An interface built largely from leucine, isoleucine, methionine and phenylalanine poses a problem of fit: greasy side chains offer plenty to bury but little to fix a partner's orientation, and the charges and backbone groups among them must be accommodated too. Such was the site on the excisionase family DNA binding protein from Hydromonas duriensis, and the binder was a 126-residue nanobody.

Target sequence: MKTKNMEKTNFTKNQFISTGGVAKRLGLSSVTVQKMVDEGVLAAFKTMGGHRRVLLESVENFERDIARQLSGGGDVKERDVP

Starting nanobody: QVQLVESGGGPVEAGGSLRLSCAASGRTSDIFIMAWFRQAPGKEREFLSVLKMHSGSTSIADSVKGRFTMSRDPAKITVYLQMNGLKPEDTAVYYCAALALVLGAGVIRGGLKLDWGQGTQVTVSS

Predicted complex (target, then binder):
């Protein structure tokens, strides 16, 4: 079992945002953001104080997915057919 | 599981106006974005406008800014595209799309689902 990944690059490169900040940024309800975290759509962890922190990169990836879907600029995946 | 029905298309003379409607039905509670696209013959599908269902905010593509406006009916899952100052180059099939966030068992990887209507033809004559 690997313990914590103590590589300094992972620690220093990661930025985090609160679930409330995500809701504001994406224009979604707080309940929806919490569900996204529970389902693994957004990567998050709890701090020692019990607050959730969402990995900013996962939010940015989600935003890129939205933009890709709306731009029609990429080939749609094989799931174009329902 | 979302059905989208566009209406309001048809022939129109250059300089005229049309208002397109898109009614969503089925499992509409997970829709967070609705959008308008168009596709002219022999061209790729073009994004026109998006509306965020939670906030009501909209964004419009530069190519139609000032002429097209997107809005919603606050009482139902219906969005509109008001098209003014129509030109022959606006001739296309206009599509409504809904982006739903699909949450639940089996959808772990960022479950966005884009559903499309059948389209409505707009033909602008000179």
């Amino acid at each position: 079992m690997k313990t914590k990944n103590m590589e300094k690059t992972n620690f220093t490169k990661n930025q985090f945002i609160s679930t409330g900040g995500v809701a504001k940024r994406l224009g979604l309800s707080s309940v929806t953001v919490q569900k996204m975290v529970d389902e693994g759509v957004l990567a998050a962890f709890k701090t020692m104080g019990g607050h959730r922190r969402v990995l900013l990169e996962s939010v940015e990836n989600f935003e890129r997915d939205i933009a890709r879907q709306l731009s029609g600029g990429g080939d749609v995946k094989e799931r174009d057919v329902p | 599981q979302v059905q989208l029905v566009e209406s309001g298309g048809g022939p129109v003379e250059a300089g005229g106006s049309l208002r397109l409607s898109c009614a969503a039905s089925g499992r509409t509670s997970d829709i967070f974005i609705m959008a308008w696209f168009r596709q002219a013959p022999g061209k790729e599908r073009e994004f026109l406008s998006v509306l965020k269902m939670h906030s009501g905010s909209t964004s419009i593509a530069d190519s139609v800014k000032g002429r097209f406006t997107m809005s919603r009916d606050p009482a139902k899952i219906t969005v509109y595209l008001q098209m003014n100052g129509l030109k022959p180059e606006d001739t296309a099939v206009y599509y409504c799309a809904a982006l739903a966030l699909v949450l639940g068992a089996g959808v772990i990887r960022g479950g966005l689902k884009l559903d499309w209507g059948q389209g409505t033809q707009v033909t602008v004559s000179s």

All structures and effects on binding described here came from prediction, with none measured in a laboratory. Numbering is sequential along each chain, rather than by an antibody scheme.

At the start, binder F32 in CDR1 lay against target L28, F62 and I66, while binder H54 in CDR2 covered the target's G27 to S29 loop. CDR3 spread L99, L101, L103 and L112 over the target's helices, and framework F37 met target L70. A script chose the substitutions, always in the binder and always on the best design so far, the current lead.

Under G110S, the first round's substitution, the predicted interface became stronger, and this variant became the current lead. The CDR3 glycine had made no steady contact, and serine only grazed target E39 and V41, while binder K52 settled against target L26. So light a touch explains little; serine may have helped by restraining the loop.

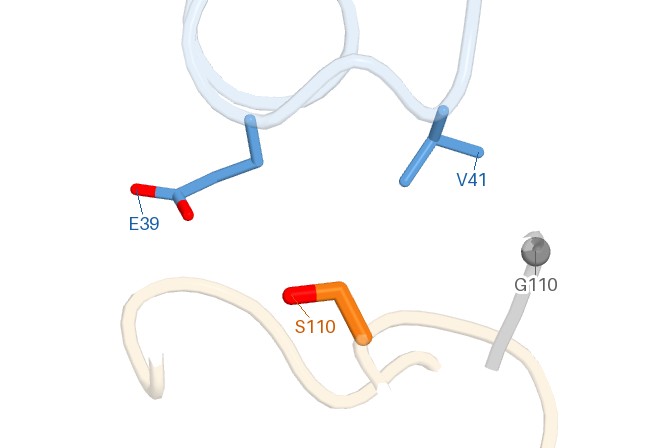
G110S near target E39 and V41, with the old binder laid onto the new pose, the old residue gray, the new one orange and target residues blue. Each close-up shows one of several predicted models, with close polar atoms joined by dashes; the text follows the consensus of the predictions, so the two can differ.

Next, F32L/H54Q/L101V/L103V was expected to weaken the complex greatly, and was dropped. Binder L32 kept the phenylalanine's partners, but Q54 held only target G27. Binder V101 traded target M36 and F62 for L28, and V103 traded target M36 and E39 for T32. The shorter valines plausibly left the methionine uncovered, though no single substitution could be blamed.

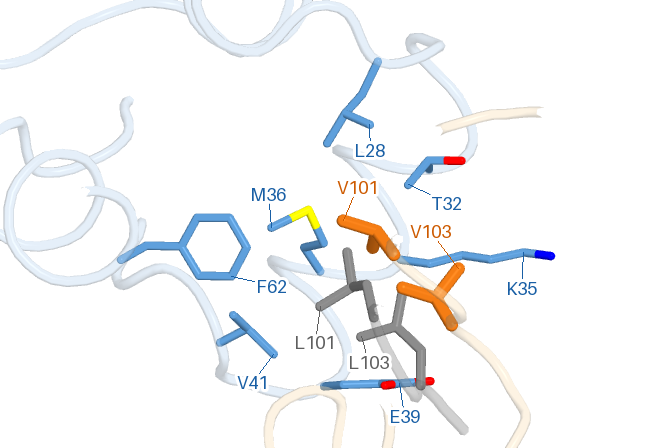
L103V and L101V beside target L28, T32, K35, M36, E39 and F62.

For the F32Y/G106D variant, predicted affinity rose, and both substitutions were carried forward. Tyrosine preserved the ring's contacts with target L28, F62 and I66, and added packing against L26 and a hydrogen bond to its backbone. Binder D106 lost the glycine's faint contact with target E39, and other contacts came and went. The hydroxyl seemed the likelier contributor, although it was not tested alone.

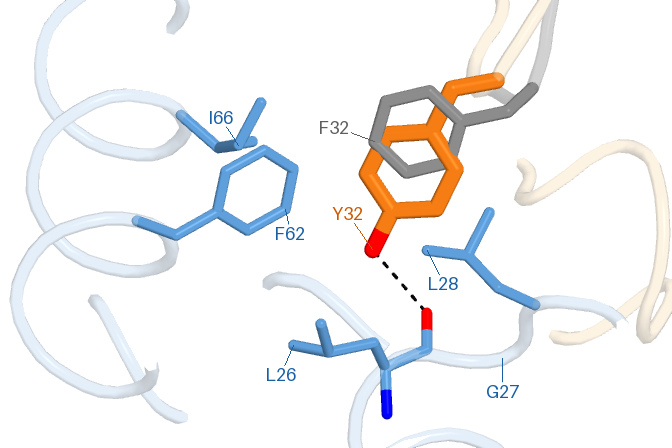
F32Y among target L26, G27, L28, F62 and I66.

For the binder carrying S57T/L103Q/K113G/L114I, modelled association was strongly disfavored, so the current lead stood. No reliable pose emerged. Binder S57 and K113 had been marginal, whereas L103 had rested on target K35 and M36, and L114 had bonded through its backbone to target Q69. A polar amide at 103 or branching near the backbone at 114 might have been responsible.

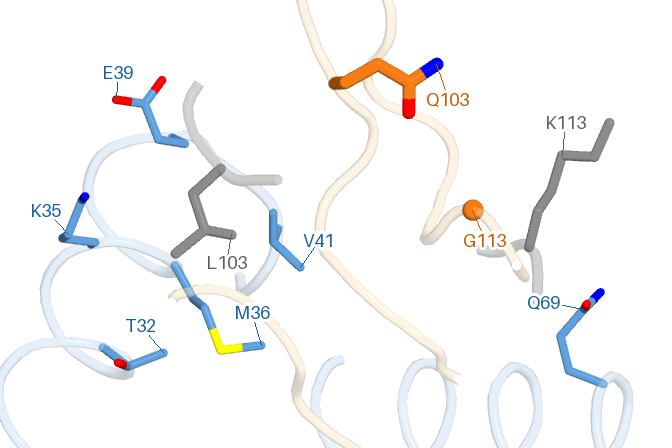
L103Q and K113G laid onto the earlier pose, with target K35, M36, E39 and Q69.

The binder was then altered by Y32H/K52H/I108D/L112F. Its predicted grip loosened sharply, leaving no trustworthy placement, and the set was discarded. Binder Y32 and K52 had been hydrogen-bonded to the backbone of target L26, which shorter histidines might not reach. The set also put a charge where binder I108 had met target V41, and a rigid ring where L112 had fitted against a target helix.

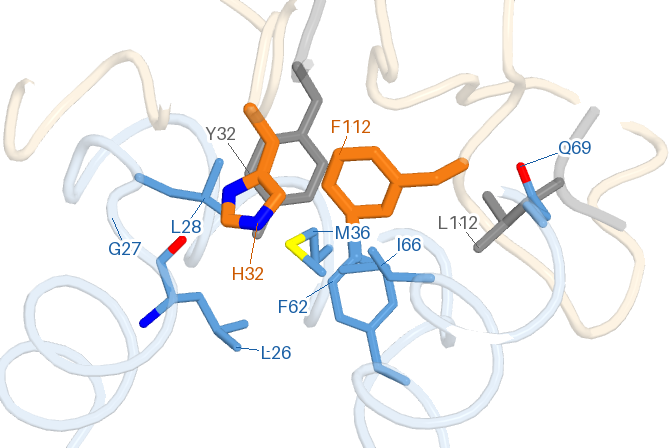
Y32H and L112F with target L26, L28, F62, I66 and Q69.

It was through I33V/S55G/L112Y/L114I that the binder was next modified, and its computed affinity fell steeply, so nothing was kept. Binder L112 had nestled against target F62, D65 and I66, with its backbone and that of L114 bonded to target Q69. Reshaping these leucines may have disturbed that arrangement, but without a dependable pose the smaller residues at 33 and 55 remained suspects too.

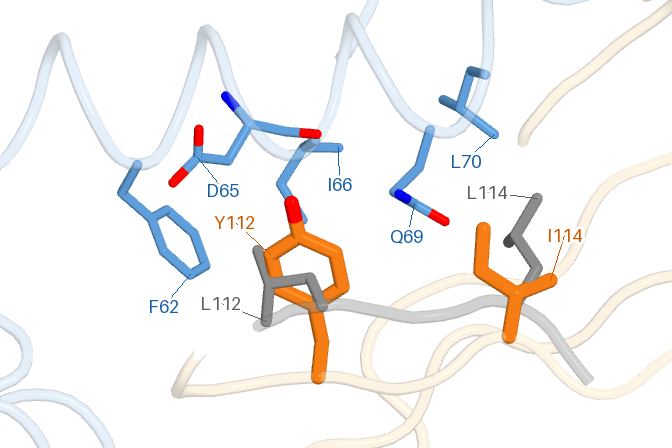
L112Y and L114I laid onto the earlier pose, beside target F62, D65, I66 and Q69.

Under Y32W/I33Y/S59F/L99D, the predicted interface became far weaker, and the variant was set aside with its pose unresolved. Binder positions 32 and 59 lost hydroxyls that had bonded to the target backbone at L26 and D80, and position 33 gained bulk near target L70. Aspartate also replaced a leucine lying on target I66 and Q69, probably a costly place to bury charge.

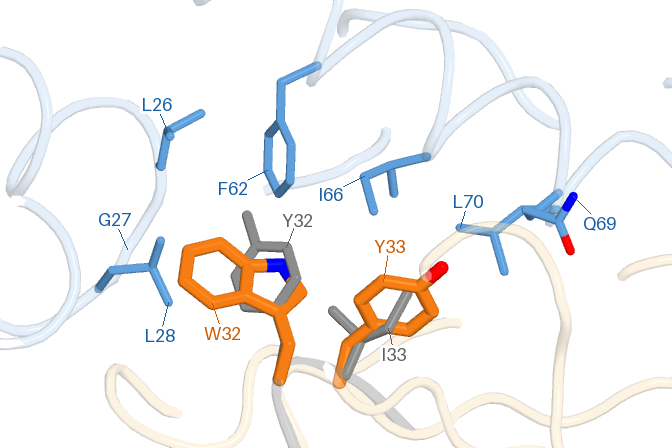
Y32W and I33Y laid onto the earlier pose, with target L26, L28, F62, I66 and L70.

I33K, in round eight, was expected to leave the complex about as stable as before, and was not adopted. Lysine left target L70, lay along I66 and hydrogen-bonded to the backbone of P82, the last residue of the target chain. CDR3 gained contacts with target M36 and E39, but binder K52 let go of target L26, and H54 of target L28. Gains and losses apparently cancelled.

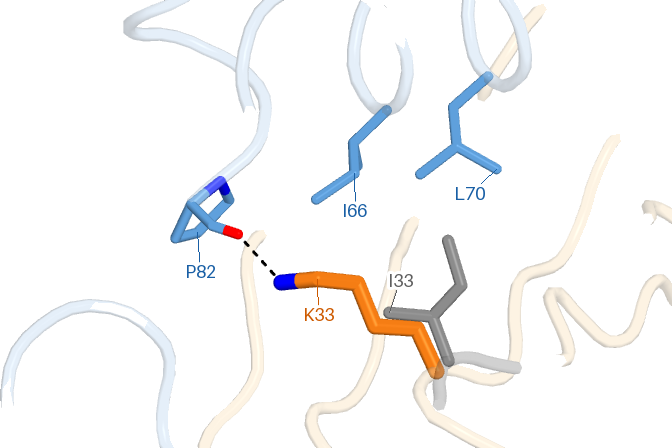
I33K with target I66, L70 and P82.

For the A105R variant, predicted affinity stayed level, and the current lead remained. Alanine had no steady partner, and arginine merely brushed target E39; opposite charges probably gain little when so loosely paired. The binder's framework picked up target G73 while CDR2 lost some hold on target P82.

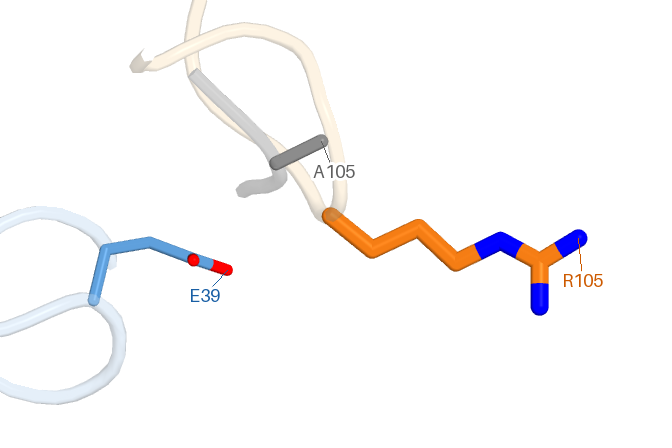
A105R near target E39.

For the binder carrying K52W/L112Y, computed association was heavily disfavored, and the pair was rejected. Binder Y112 reproduced the leucine's contacts. W52, however, only skimmed target L26, giving up the lysine's hydrogen bonds to the backbone of target L26 and P82, and binder S59 lost its bond to target D80. That pointed toward position 52 without clearing the tyrosine.

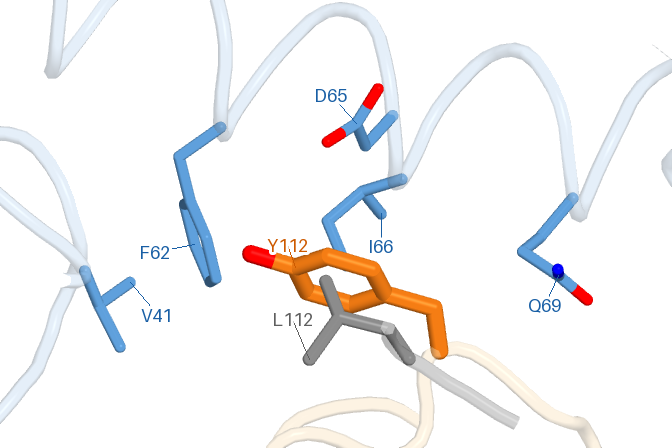
L112Y against target V41, F62, D65, I66 and Q69.

Round eleven altered the binder by Y32M/L99N/L112E/L114I. Its modelled grip was much looser, no credible pose was found, and the current lead was retained. Methionine removed the ring and hydroxyl at binder position 32, while asparagine and glutamate replaced leucines covering target I66. The glutamate may also have been repelled by target D65.

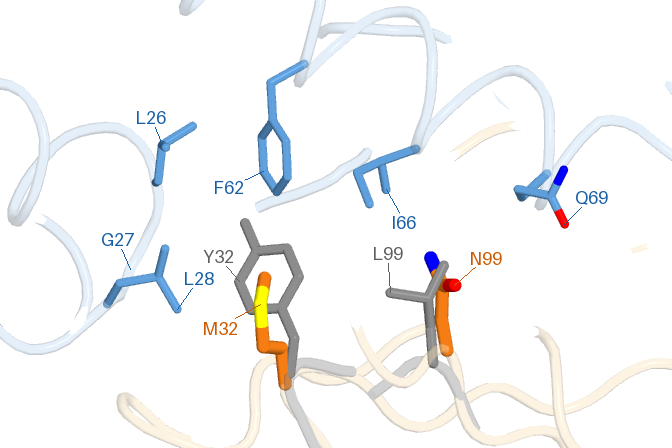
Y32M and L99N laid onto the earlier pose, with target L26, F62, I66 and Q69.

With H54R/A100L/L101I/I108H, predicted affinity rose, and the variant became the current lead. Binder I101 added target M36 to L28 and F62, while R54 kept target L28 and S29 but released G27. Neither L100 nor H108 of the binder made steady contact. Framework F37 gained target G73, G74 and V76, as binder I33 and V50 left target L70. Covering the methionine may have helped, but the credit belonged to the set.

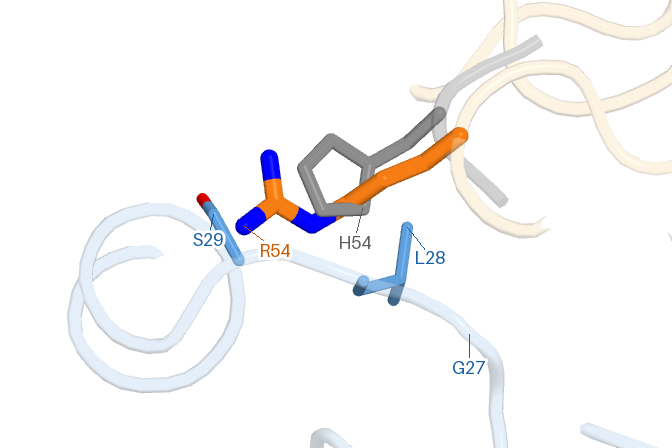
H54R beside target G27, L28 and S29.

Under Y32R/L103N, the computed interface became much weaker, and the pair was not kept. The variant could not be placed with confidence. Binder Y32 had lain among target L26, L28 and I66, and L103 against target K35, M36 and E39. A charged group and a short amide were presumably poor replacements on these largely hydrocarbon surfaces.

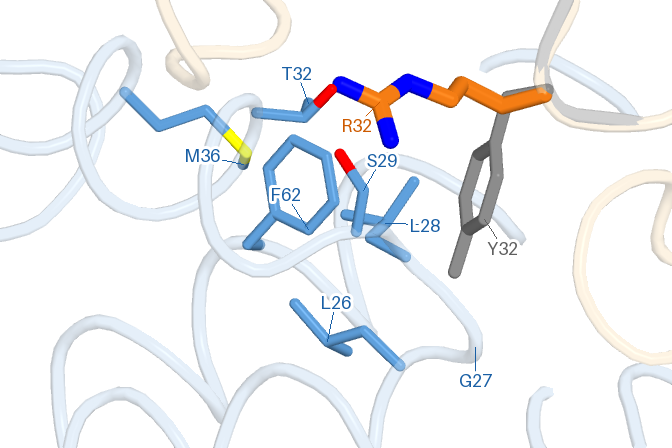
Y32R laid onto the earlier pose, near target L26, L28, M36 and F62.

R54L/S59T/L99W/S110T was expected to weaken the complex severely, and was discarded. Binder L54 covered the target's G27 to S29 loop, and W99 hydrogen-bonded to target Q69 but exchanged I66 for L70. The pose shifted, with binder T110 moving to target D65 and T59 losing target D80 and P82. Perhaps the bulky indole displaced the binder; the new contacts evidently did not compensate.

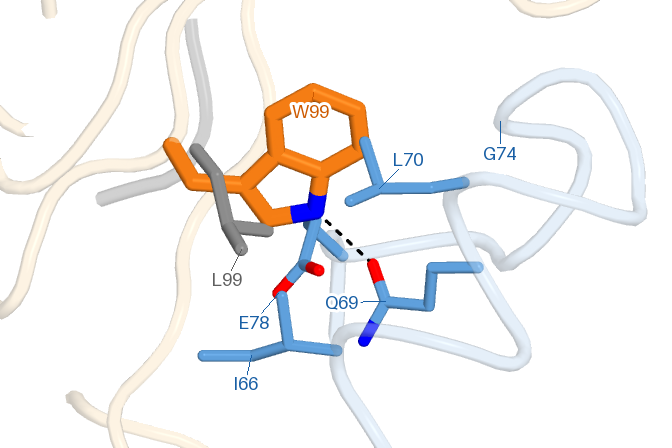
L99W with target I66, Q69, L70, G74 and E78.

For the K52G/G111L variant, predicted affinity fell far below that of the current lead, which stood. Binder L111 settled onto target V41, but G52 had no side chain to bridge the backbones of target L26 and P82. Binder S59 also lost its bond to target D80, suggesting that the lysine had helped organize the target's tail.

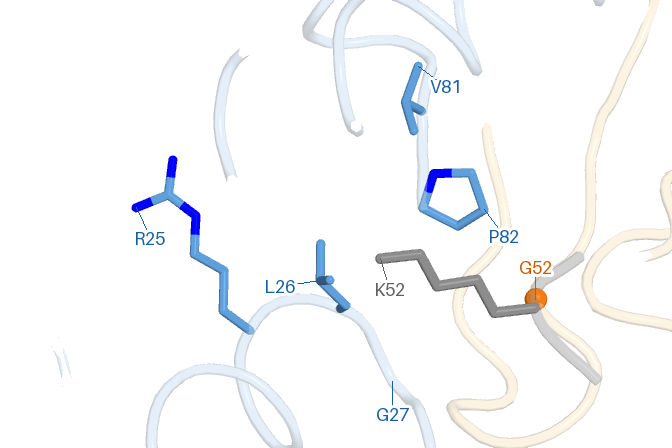
K52G near target R25, L26, G27, V81 and P82.

For the binder carrying S110N, modelled association was on par with the current lead, so serine stayed. Asparagine lay against target E39 and hydrogen-bonded to it, where serine had scarcely made contact. Such a bond may only repay the cost of displacing water from both partners.

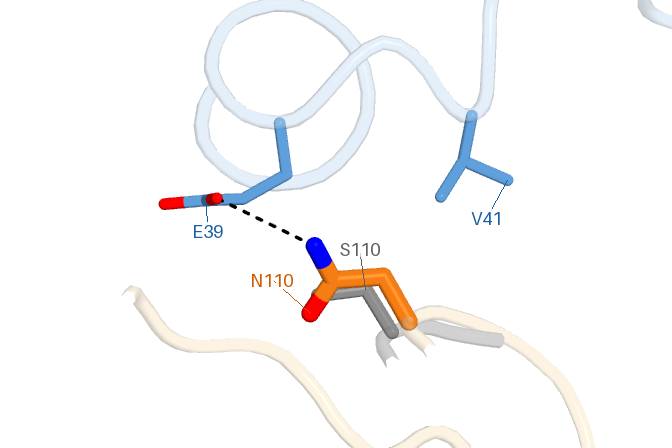
S110N beside target E39 and V41.

The binder was next altered by K52T. Its predicted grip loosened, and the current lead was unchanged. Threonine only grazed target G27 and P82, lacking the lysine's hydrogen bonds to the target backbone, and binder F37 and S57 lost contacts along the target's tail. This isolated substitution suggested that lysine's reach and amino group mattered in this setting.

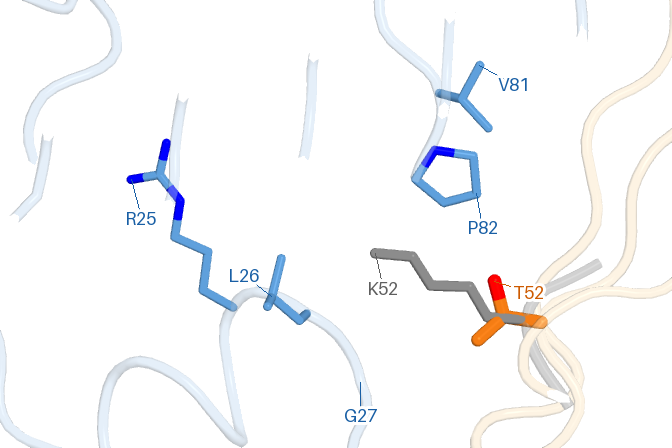
K52T near target L26, G27, V81 and P82.

It was through Y32D/K52L/S57M/L103Q that the binder was then modified, and its computed affinity fell drastically, ruling the set out. With no reliable pose, only the old contacts offered clues. The chemistry looked inverted: a carboxylate stood where the binder's ring had met target L28 and I66, and a hydrocarbon where its lysine had donated hydrogen bonds.

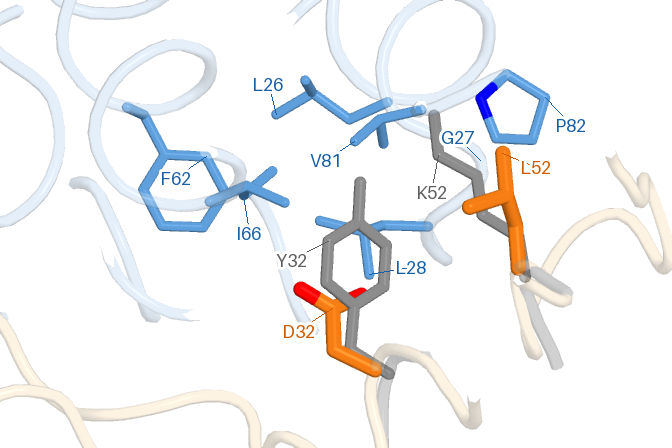
K52L and Y32D laid onto the earlier pose, with target L26, L28, I66 and P82.

Under I33K/K52T/S57T/I101L, the predicted interface became stronger, and all the substitutions were kept. Binder K33 lay along target I66 and bonded to the backbone of P82, while T52 rested on target G27. Binder T57 and L101 retained their predecessors' partners, Y32 regained target F62, and F47 and V50 met target L70 as F37 released the tail. Alone, I33K had been neutral on an earlier lead and K52T harmful. Plausibly the new lysine took over the old one's hold on target P82, though the other substitutions may have contributed.

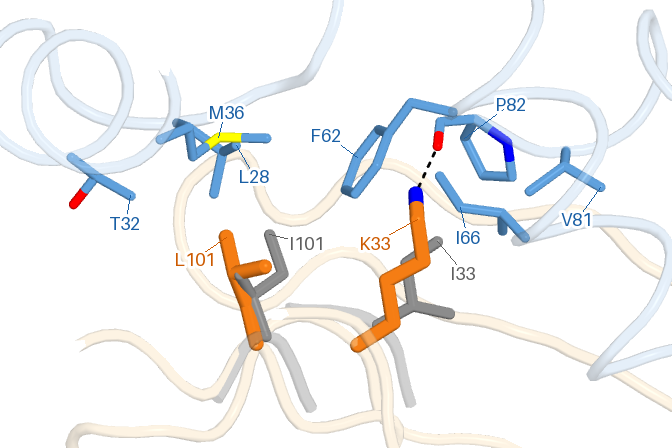
I101L and I33K with target L28, M36, F62, I66 and P82.

That design was the best overall, with a confidently modelled interface and predicted binding far better than at the start. It carried F32Y/I33K/K52T/H54R/S57T/A100L/G106D/I108H/G110S, position 101 having returned to leucine.

Final nanobody: QVQLVESGGGPVEAGGSLRLSCAASGRTSDIYKMAWFRQAPGKEREFLSVLTMRSGTTSIADSVKGRFTMSRDPAKITVYLQMNGLKPEDTAVYYCAALLLVLGADVHRSGLKLDWGQGTQVTVSS

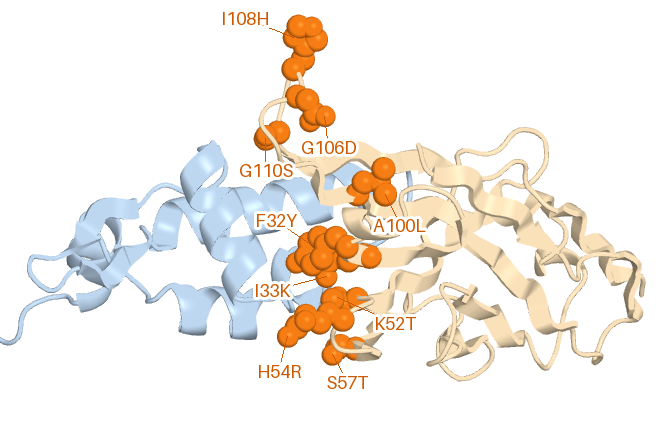
The whole final complex, with the target pale blue, the binder pale orange and side chains that differ from the start as orange spheres.

The predictions favored a hydrophobic center held in register by hydrogen bonds to the target's backbone. Tyrosine at binder position 32 served both purposes, covering target L28, F62 and I66 while bonding to L26. Around it they favored leucine-sized aliphatic side chains: binder 99 on target I66 and Q69, 101 (leucine or isoleucine) on target L28, M36 and F62, 103 on target K35 and M36, and 112 on target F62, D65 and I66. Binder F37, F47 and V50 supplied nonpolar cover for target L70.

At the edge, the favored designs had a lysine able to reach target P82, from binder position 52 or 33, and a serine at 59 for the backbone of target D80. Offering target E39 an arginine or asparagine brought no predicted gain. Sets that made the central positions charged, strongly polar, shorter or bulkier fared badly, though their members were not tested singly. The predictions argued against those changes, and against removing the lysine without supplying another.